# Nanobody mutations against a DUF3634 family protein

The target is a DUF3634 family protein from Puniceicoccales.

Target sequence: MKIASTIRRFLPGTAFVIEIRQGEIRQHSSQKIPSPFLSTLKDKLESEAIESGAIYGVRQSNNITLAFSKEIPKNMRQPLLNTWHIHKQKFR

Starting nanobody, numbered sequentially like the target: QVQLVESGGGLVQAGGSLKVSCAASGRTISGDTMAWFRQAPGKEREFVSGINGNGITWYADSVKGRFTISRDNTKNTVSLQMDSLKPEDTAVYYCAASDDADGYSTEEEDYDYWGQGTQVTVSS

Folding the sequences together gives this model.
């Protein structure tokens, strides 16, 4: 049996982790994640009935790129990336 | 049929360097999330390093600053340059792949394809 490994620990270079457990999000972030992004994420999680998973904000130079756990459906990822790009300048 | 074959393992003295490589066949890995795991005798397999299709790299705390993961898309290989090796780095090193381009996982269960491993032994 595999235990949820990190309890959403920050790997070096990680700006935030958004954990999904039983459809609820828990965020671990060094800065405030923009509310419009979180609102879109919550809507998508409900719409796709996603109960578990993680979304990571990973620092690359002066940018933050999203990465995803396998539980996040591939068709959900590009819309989340698009929303992130709209709001990412609010994350400092 | 996807196959991952590790190479480059061997015996090296503490403080030394070694590069292990993973050649993929049956699939182009340029859009894959790839990782190295290792297993020391009597221990569970543990995450070492990852690289995804978007160029993000990540490392276990125990190897950060000493190990560098890289991918060569022309050779369809992923490599792990291991510097400042310590006896506790002694393990079988496994290459793993997932067809998710934007992964960031440290969990074995998130990787679909596995190599057979290459032995790295660091003597004091």
């Amino acid at each position: 049996m595999k235990i949820a490994s990190t309890i959403r620990r920050f790997l070096p270079g990680t700006a935030f982790v958004i954990e999904i457990r039983q459809g609820e999000i828990r965020q671990h972030s060094s800065q405030k994640i923009p509310s419009p992004f979180l609102s879109t994420l919550k809507d998508k999680l409900e719409s796709e009935a996603i109960e578990s998973g993680a979304i990571y904000g990973v620092r690359q130079s002066n940018n933050i790129t999203l990465a995803f756990s396998k539980e996040i459906p591939k068709n959900m990822r590009q819309p989340l990336l698009n929303t992130w790009h709209i709001h990412k300048q609010k994350f400092r | 049929q996807v196959q991952l074959v590790e190479s480059g393992g061997g015996l090296v003295q503490a403080g030394g360097s070694l590069k292990v490589s993973c050649a993929a066949s049956g699939r182009t890995i340029s859009g894959d999330t790839m990782a190295w795991f290792r297993q020391a005798p009597g221990k569970e397999r543990e995450f070492v390093s990852g690289i995804n299709g978007n160029g993000i790299t990540w490392y276990a705390d125990s190897v950060k600053g000493r190990f560098t993961i890289s991918r060569d898309n022309t050779k369809n290989t992923v490599s792990l340059q291991m510097d400042s090796l310590k006896p506790e780095d002694t393990a079988v090193y496994y290459c793993a792949a997932s067809d998710d381009a934007d992964g960031y996982s440290t969990e074995e269960e998130d990787y679909d394809y596995w190599g057979q491993g290459t032995q790295v032994t660091v003597s004091s």

All structures and binding effects here are predictions, not measurements, and may be mistaken.

## 1. p.Ser98Asp + p.Thr106Leu

How do these CDR3 mutations compare with the starting nanobody, the first baseline?

Predicted affinity is about the same, so neither is kept. Ser98 only grazes target Lys70, whereas Asp98 forms a salt bridge with it. Binder Asp100 also gains a bridge to that lysine while Asp112 loses one, so the charge pairing may simply be redistributed. Leu106 rests against target Leu11, as threonine does.

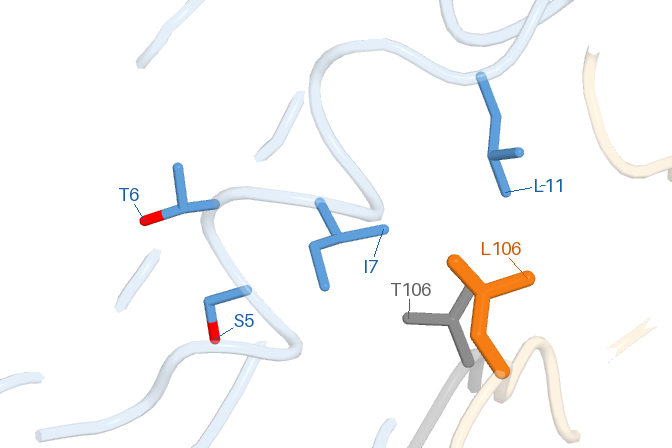
The p.Thr106Leu mutation near target Ser5, Thr6, Ile7 and Leu11, with the old side chain gray, the new one orange and target residues blue. Here and below, any dashes link polar atoms that lie close in one sampled model; only those that persist from model to model count as bonds in the text.

## 2. p.Trp58Phe

What does a smaller aromatic ring do in CDR2?

The candidate comes out level in the prediction, and the baseline stays. Both rings lie against target Leu11, and binder Asp61 gains contact with target Pro12. Phenylalanine appears to offer enough hydrophobic surface for this leucine.

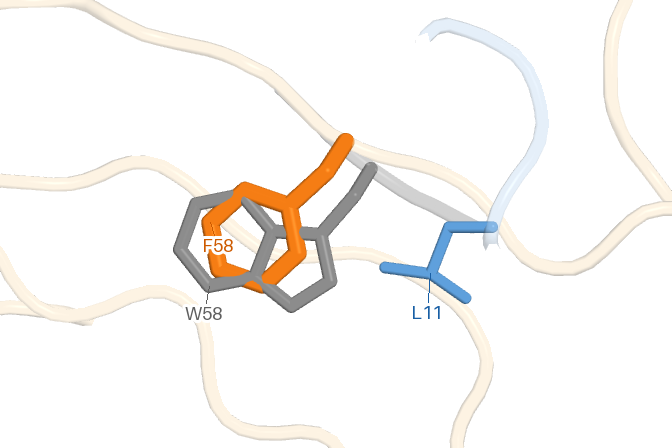
The p.Trp58Phe mutation beside target Leu11.

## 3. p.Tyr59Trp + p.Tyr104Phe

What follows from exchanging an aromatic residue in each of CDR2 and CDR3?

This candidate is a poorer predicted binder and is set aside. Baseline Tyr59 has no stable target contact, but Tyr104 nestles among target Leu11, Tyr56, Val58 and Ala67 and hydrogen-bonds to Thr14. The candidate cannot be placed reliably. Losing the Tyr104 hydroxyl may matter, though the bulkier Trp59 could also contribute.

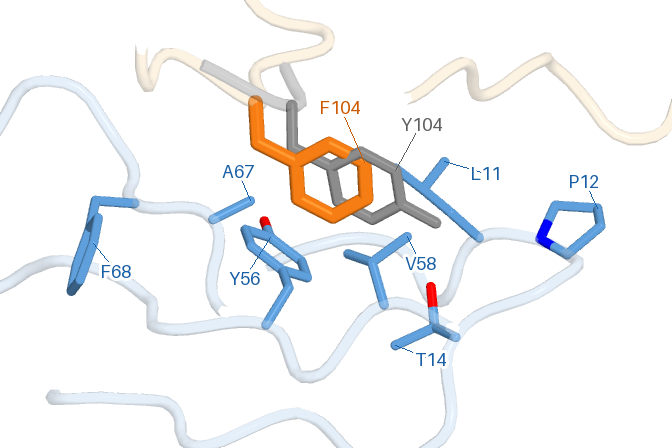
The p.Tyr104Phe mutation among target Leu11, Thr14, Tyr56, Val58 and Ala67.

## 4. p.Asp100Asn + p.Thr106Ser

How does CDR3 fare with a charge and a methyl group removed?

Predicted affinity is far higher, making this the new baseline. Asp100 forms salt bridges with target Lys74 and Arg77; Asn100 instead hydrogen-bonds to Arg77 and the Phe68 backbone, still touching Lys70. Unlike a carboxylate, an amide can donate hydrogen bonds as well as accept them, which may suit this spot. Ser106 retains the contact with target Leu11. Binder Tyr104 settles against target Thr14, while binder Asp99 loses its bridge to Lys74. Neither mutation can take sole credit.

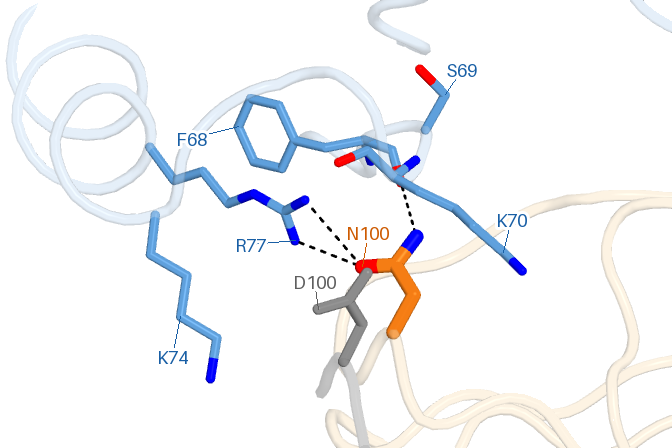
The p.Asp100Asn mutation near target Phe68, Lys70, Lys74 and Arg77.

## 5. p.Gly103Arg + p.Glu107Asp

What happens when CDR3 gains an arginine and an acidic side chain is shortened?

The candidate comes out far behind in the prediction and is dropped. Baseline Gly103 brushes target Ala67 and Phe68, and Glu107 brushes Ile7 and Arg8. No dependable binding arrangement emerges. Arginine may crowd the loop or restrict a bend that glycine allows, but its effect is not separated from that of Asp107.

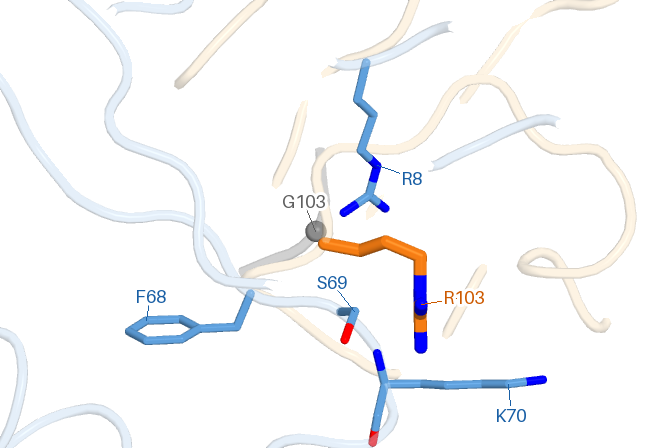
The p.Gly103Arg mutation near target Arg8, Phe68, Ser69 and Lys70.

## 6. p.Ser106Lys + p.Asp110Ser

How does a more positively charged CDR3 perform?

It is predicted to bind much worse, so the baseline holds. Ser106 touches target Leu11, while Asp110 makes a salt bridge with target Arg8 and uses its backbone to hydrogen-bond to Lys70. The candidate's placement is uncertain. Removing the acid and adding lysine near these basic residues could both be costly.

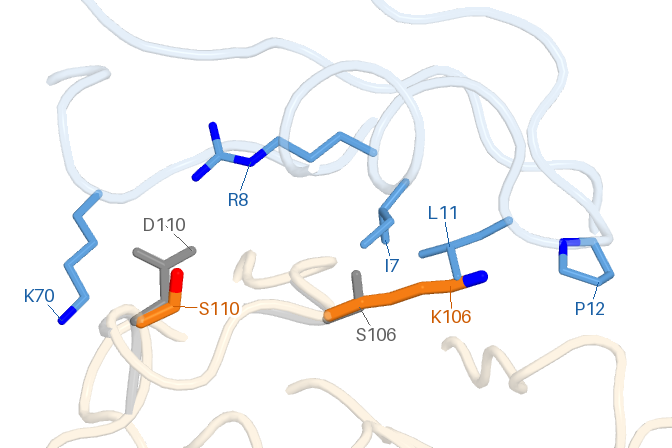
The p.Asp110Ser + p.Ser106Lys candidate laid onto the earlier design's pose, near target Arg8, Leu11 and Lys70.

## 7. p.Asn100Asp + p.Gly103Ser

What if CDR3 regains its original aspartate and a glycine becomes serine?

Predicted affinity is far lower, and both mutations are discarded. The modelled complex is too uncertain to show new contacts. Aspartate may forfeit Asn100's hydrogen bond to the target Phe68 backbone, and serine adds a side chain where Gly103 skims target Ala67 and Phe68. Either could be responsible.

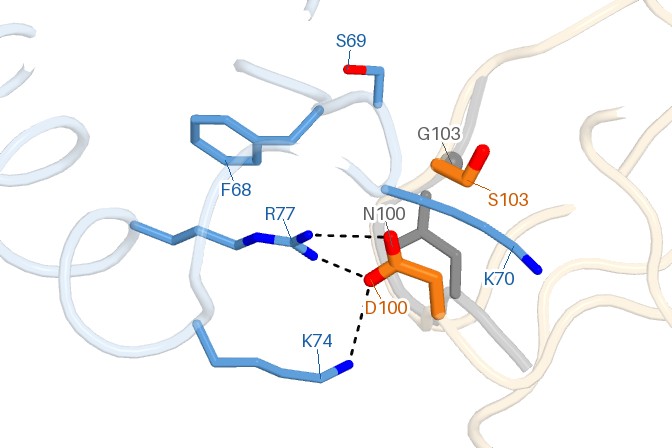
The p.Asn100Asp + p.Gly103Ser mutations near target Phe68, Lys70, Lys74 and Arg77.

## 8. p.Ser98Glu

What does glutamate do near the start of CDR3?

The candidate is a better predicted binder and becomes the baseline. Like serine, Glu98 has only marginal contact with target Lys70. Elsewhere, binder Glu107 gains a hydrogen bond to the target Arg9 backbone, and binder Ile56 loses contact with target Val58. Attraction to the lysine or a small loop adjustment may help, but direct contacts do not explain the gain.

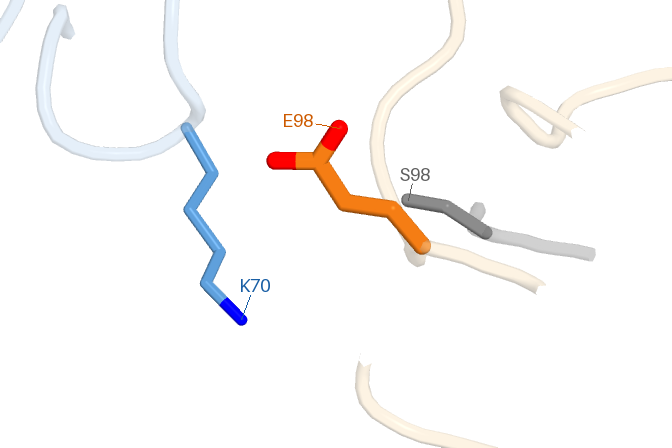
The p.Ser98Glu mutation beside target Lys70.

## 9. p.Ser106Asn

How does an amide compare with a hydroxyl at this CDR3 position?

Asparagine comes out behind in the prediction, so serine stays. Both touch target Leu11, but binder Glu107 loses its hydrogen bond to the target Arg9 backbone, and binder Asp110 loses its salt bridge with Arg8. The cost seems to lie in disturbing neighboring contacts.

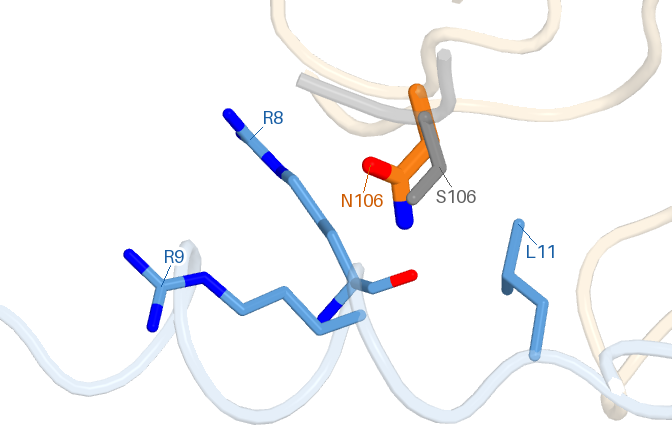
The p.Ser106Asn mutation near target Arg8, Arg9 and Leu11.

## 10. p.Trp58Phe + p.Glu107Arg

What comes of pairing the smaller CDR2 ring with a charge reversal in CDR3?

The pair is predicted to bind better and is carried forward. Phe58 sits against target Leu11, which Trp58 only grazes in the baseline. Glu107 touches target Arg8 and hydrogen-bonds to the Arg9 backbone; Arg107 gives up that bond but stretches along Ser5, Thr6 and Arg8. Closer packing may outweigh the repulsion between the arginines. Phe58 alone makes little difference in candidate 2, but on another background, so the credit remains uncertain.

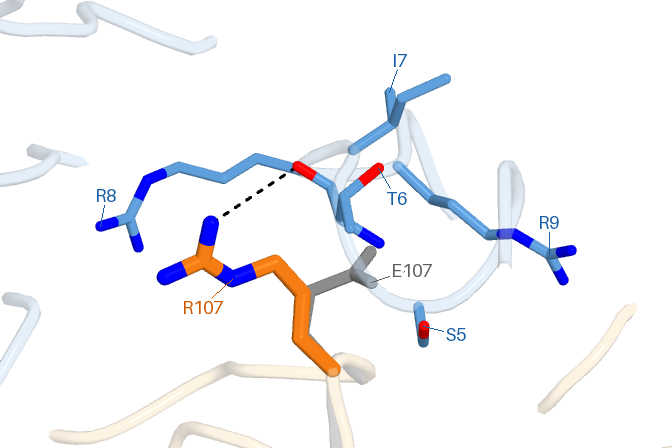
The p.Glu107Arg mutation beside target Ser5, Thr6, Arg8 and Arg9.

## 11. p.Tyr104Ala + p.Arg107Ile

What is the effect of two smaller, nonpolar side chains in CDR3?

This is a much poorer predicted binder, and it is not kept. Ala104 touches only target Tyr56, losing tyrosine's contacts with Leu11, Thr14, Val58 and Ala67, including the hydrogen bond. Ile107 merely skims target Arg8 and Arg9. The nanobody shifts: its Thr57 backbone bonds to target Gln60 and its Phe58 meets target Val58, while its Lys64 leaves target Pro12. These new contacts apparently cannot replace the lost packing.

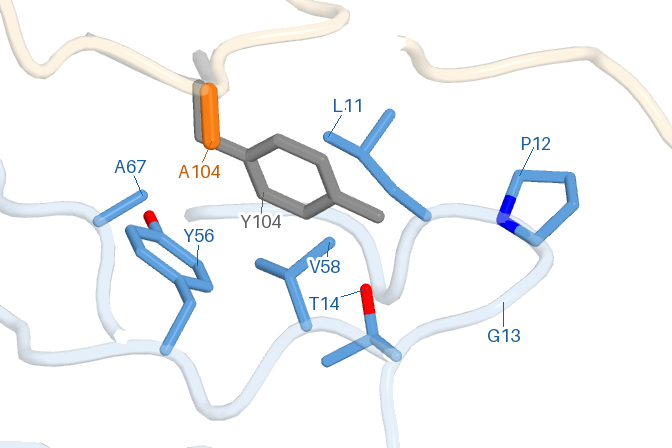
The p.Tyr104Ala mutation among target Leu11, Thr14, Tyr56, Val58 and Ala67.

## 12. p.Asp99Leu

How does a hydrophobic replacement for this CDR3 aspartate fare?

Predicted affinity is much lower, leaving the baseline in place. Asp99 hardly reaches target Lys70, yet the candidate has no reliable docking position. Contacts do not explain this; the aspartate may support the loop's shape or its attraction to a basic surface.

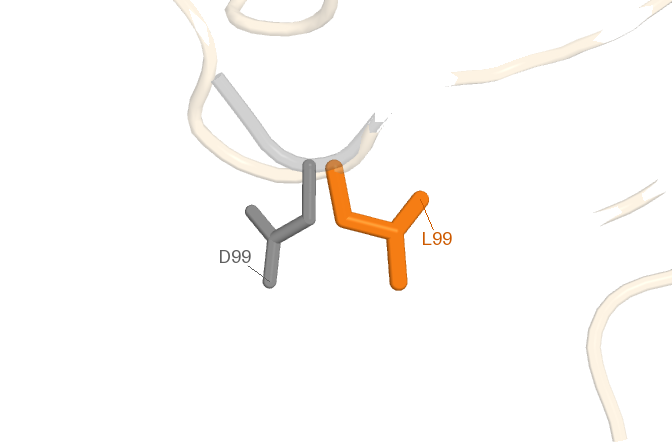
The p.Asp99Leu candidate laid onto the earlier design's pose, with no target residue close enough to draw.

## 13. p.Asp102Tyr + p.Tyr104Lys

What happens with a new ring and a new positive charge in mid-CDR3?

The candidate falls far behind in the prediction and is dropped. Baseline Asp102 lies against target Phe68, pairs with it backbone to backbone, and forms a salt bridge with Arg77. No trustworthy complex emerges for the candidate. Tyrosine cannot make that bridge, and lysine probably suits the largely hydrophobic site of binder Tyr104 poorly.

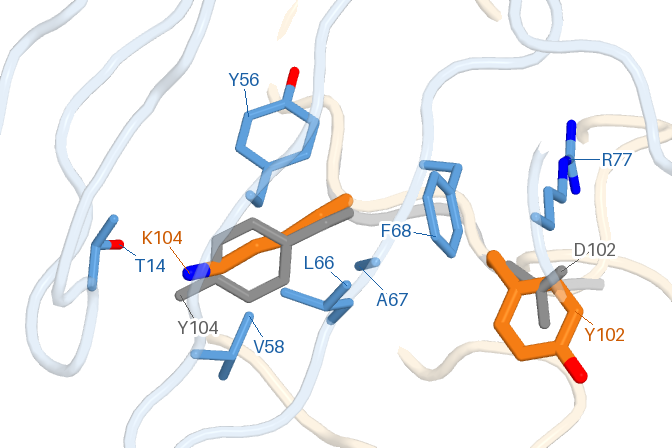
The p.Tyr104Lys + p.Asp102Tyr candidate laid onto the earlier design's pose, near target Thr14, Tyr56, Val58, Phe68 and Arg77.

## 14. p.Phe58Val + p.Asp102Pro

How do valine in CDR2 and proline in CDR3 perform together?

They give a far poorer predicted binder, so neither stays. The candidate's position on the target is unresolved. Valine may fall short of target Leu11, which Phe58 touches. Proline lacks both the charge to pair with target Arg77 and a backbone NH, which could disrupt bonding to Phe68.

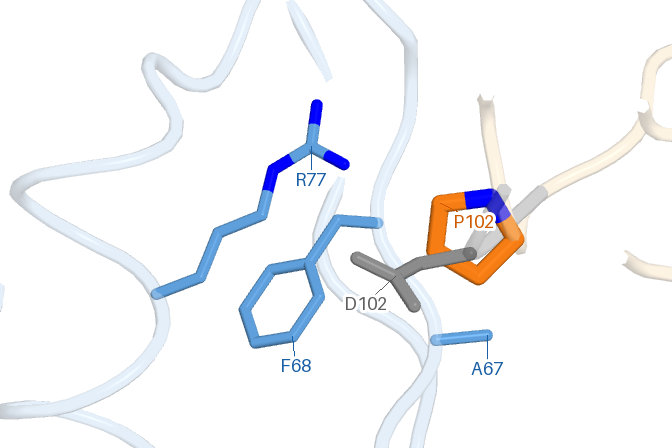
The p.Asp102Pro mutation near target Ala67, Phe68 and Arg77.

## 15. p.Asp102Ile

What does changing this CDR3 aspartate alone do?

Isoleucine is predicted to bind much worse, and the baseline stands. The candidate cannot be docked with confidence. Isoleucine keeps a backbone NH but cannot form a salt bridge with target Arg77. This suggests that the aspartate side chain itself matters, consistent with the tyrosine and proline candidates.

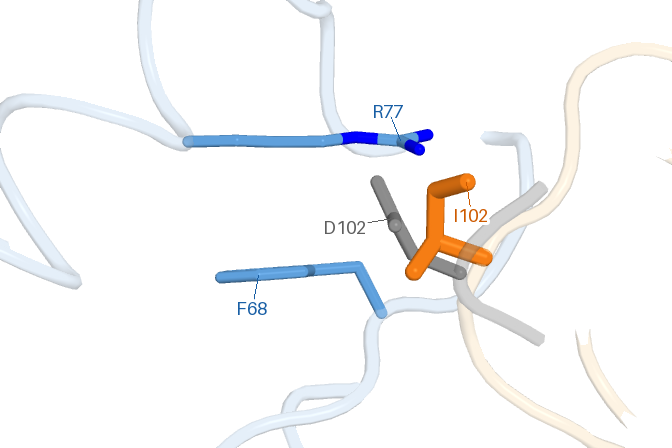
The p.Asp102Ile mutation beside target Phe68 and Arg77.

## 16. p.Phe58Val + p.Asn100Val

What follows from placing valine in both CDR2 and CDR3?

Predicted affinity is far lower, and the pair is discarded. No convincing binding mode appears. Valine's side chain cannot reproduce Asn100's hydrogen bonds to target Arg77 and the Phe68 backbone, and it offers target Leu11 less surface than Phe58. Their separate costs are unknown.

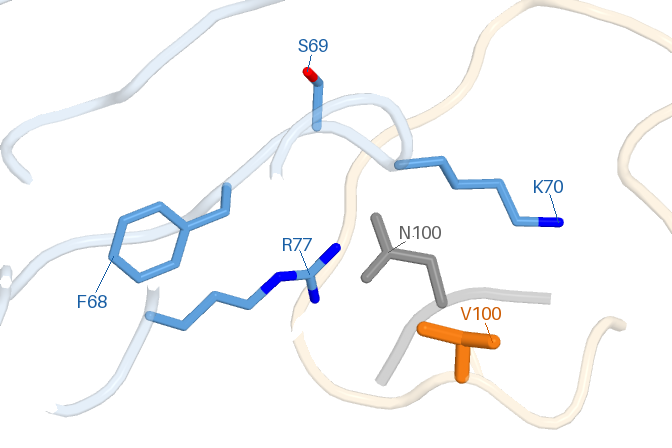
The p.Asn100Val mutation near target Phe68, Lys70 and Arg77.

## 17. p.Asn100Asp + p.Arg107Gly

How does the original CDR3 aspartate fare alongside a new glycine?

The candidate comes out far behind in the prediction and is not adopted. Asp100 regains salt bridges with target Lys74 and Arg77 but loses the hydrogen bond to the Phe68 backbone. Gly107 has no lasting target contact, giving up Ser5, Thr6 and Arg8. The added bridges, and extra contact between binder Asp102 and target Arg77, apparently do not compensate.

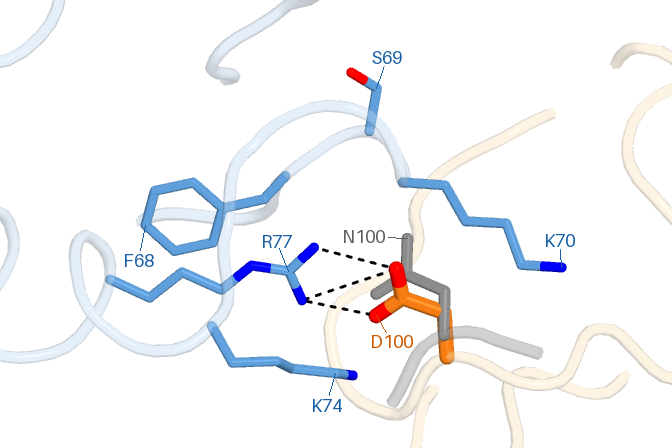
The p.Asn100Asp mutation near target Phe68, Lys70, Lys74 and Arg77.

## 18. p.Asn52Phe + p.Ile56Leu

What do an added ring and a differently branched side chain do in CDR2?

This candidate is predicted to bind far worse, so the baseline remains. Baseline Asn52 lightly touches target Ala67, and Ile56 rests against target Thr65. The candidate has no dependable placement. Phenylalanine may crowd the target's strand, or leucine may fit it less well.

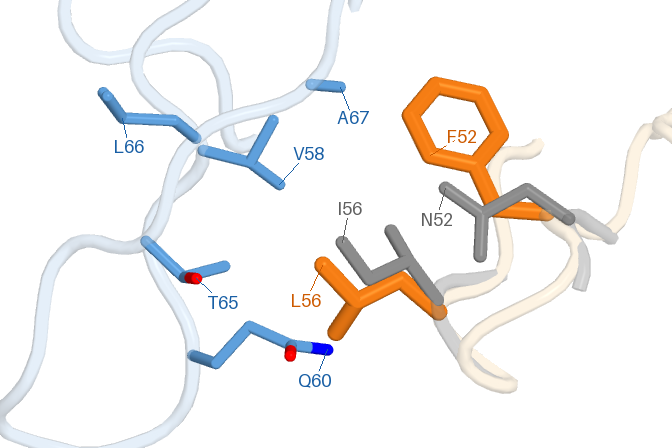
The p.Ile56Leu + p.Asn52Phe candidate laid onto the earlier design's pose, near target Val58, Gln60, Thr65 and Ala67.

## The final design and what the target favors

The best design is candidate 10, carrying p.Trp58Phe + p.Ser98Glu + p.Asp100Asn + p.Thr106Ser + p.Glu107Arg. It is a far better predicted binder than the start, with a confidently modelled interface.

Final sequence: QVQLVESGGGLVQAGGSLKVSCAASGRTISGDTMAWFRQAPGKEREFVSGINGNGITFYADSVKGRFTISRDNTKNTVSLQMDSLKPEDTAVYYCAAEDNADGYSSREEDYDYWGQGTQVTVSS

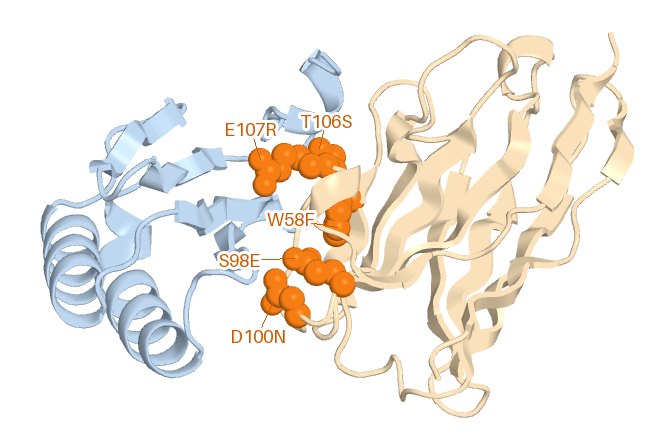
The whole final complex, with the target pale blue, the binder pale orange and side chains that differ from the start as orange spheres.

The predictions favor an interface carried mainly by CDR3. Binder position 104 suits tyrosine, whose ring fits among target Leu11, Tyr56, Val58 and Ala67 while its hydroxyl bonds to Thr14. Position 102 suits aspartate, pairing with target Arg77 while its backbone bonds to Phe68. Position 100 appears to prefer asparagine, which reaches both of those target residues.

Around this core, the favored binder has an aromatic residue at 58 and serine at 106 against target Leu11, Ile56 against target Thr65, and a long side chain at 107 along target Ser5, Thr6 and Arg8. Acidic Glu98, Asp99 and Asp112 suit the surroundings of target Lys70, although more salt bridges do not ensure higher predicted affinity.

The predictions argue most directly against leucine at binder position 99, isoleucine at 102 and asparagine at 106. Paired mutations also counsel against replacing Tyr104 or Asp110, enlarging Gly103 or Asn52, and shrinking Phe58 to valine.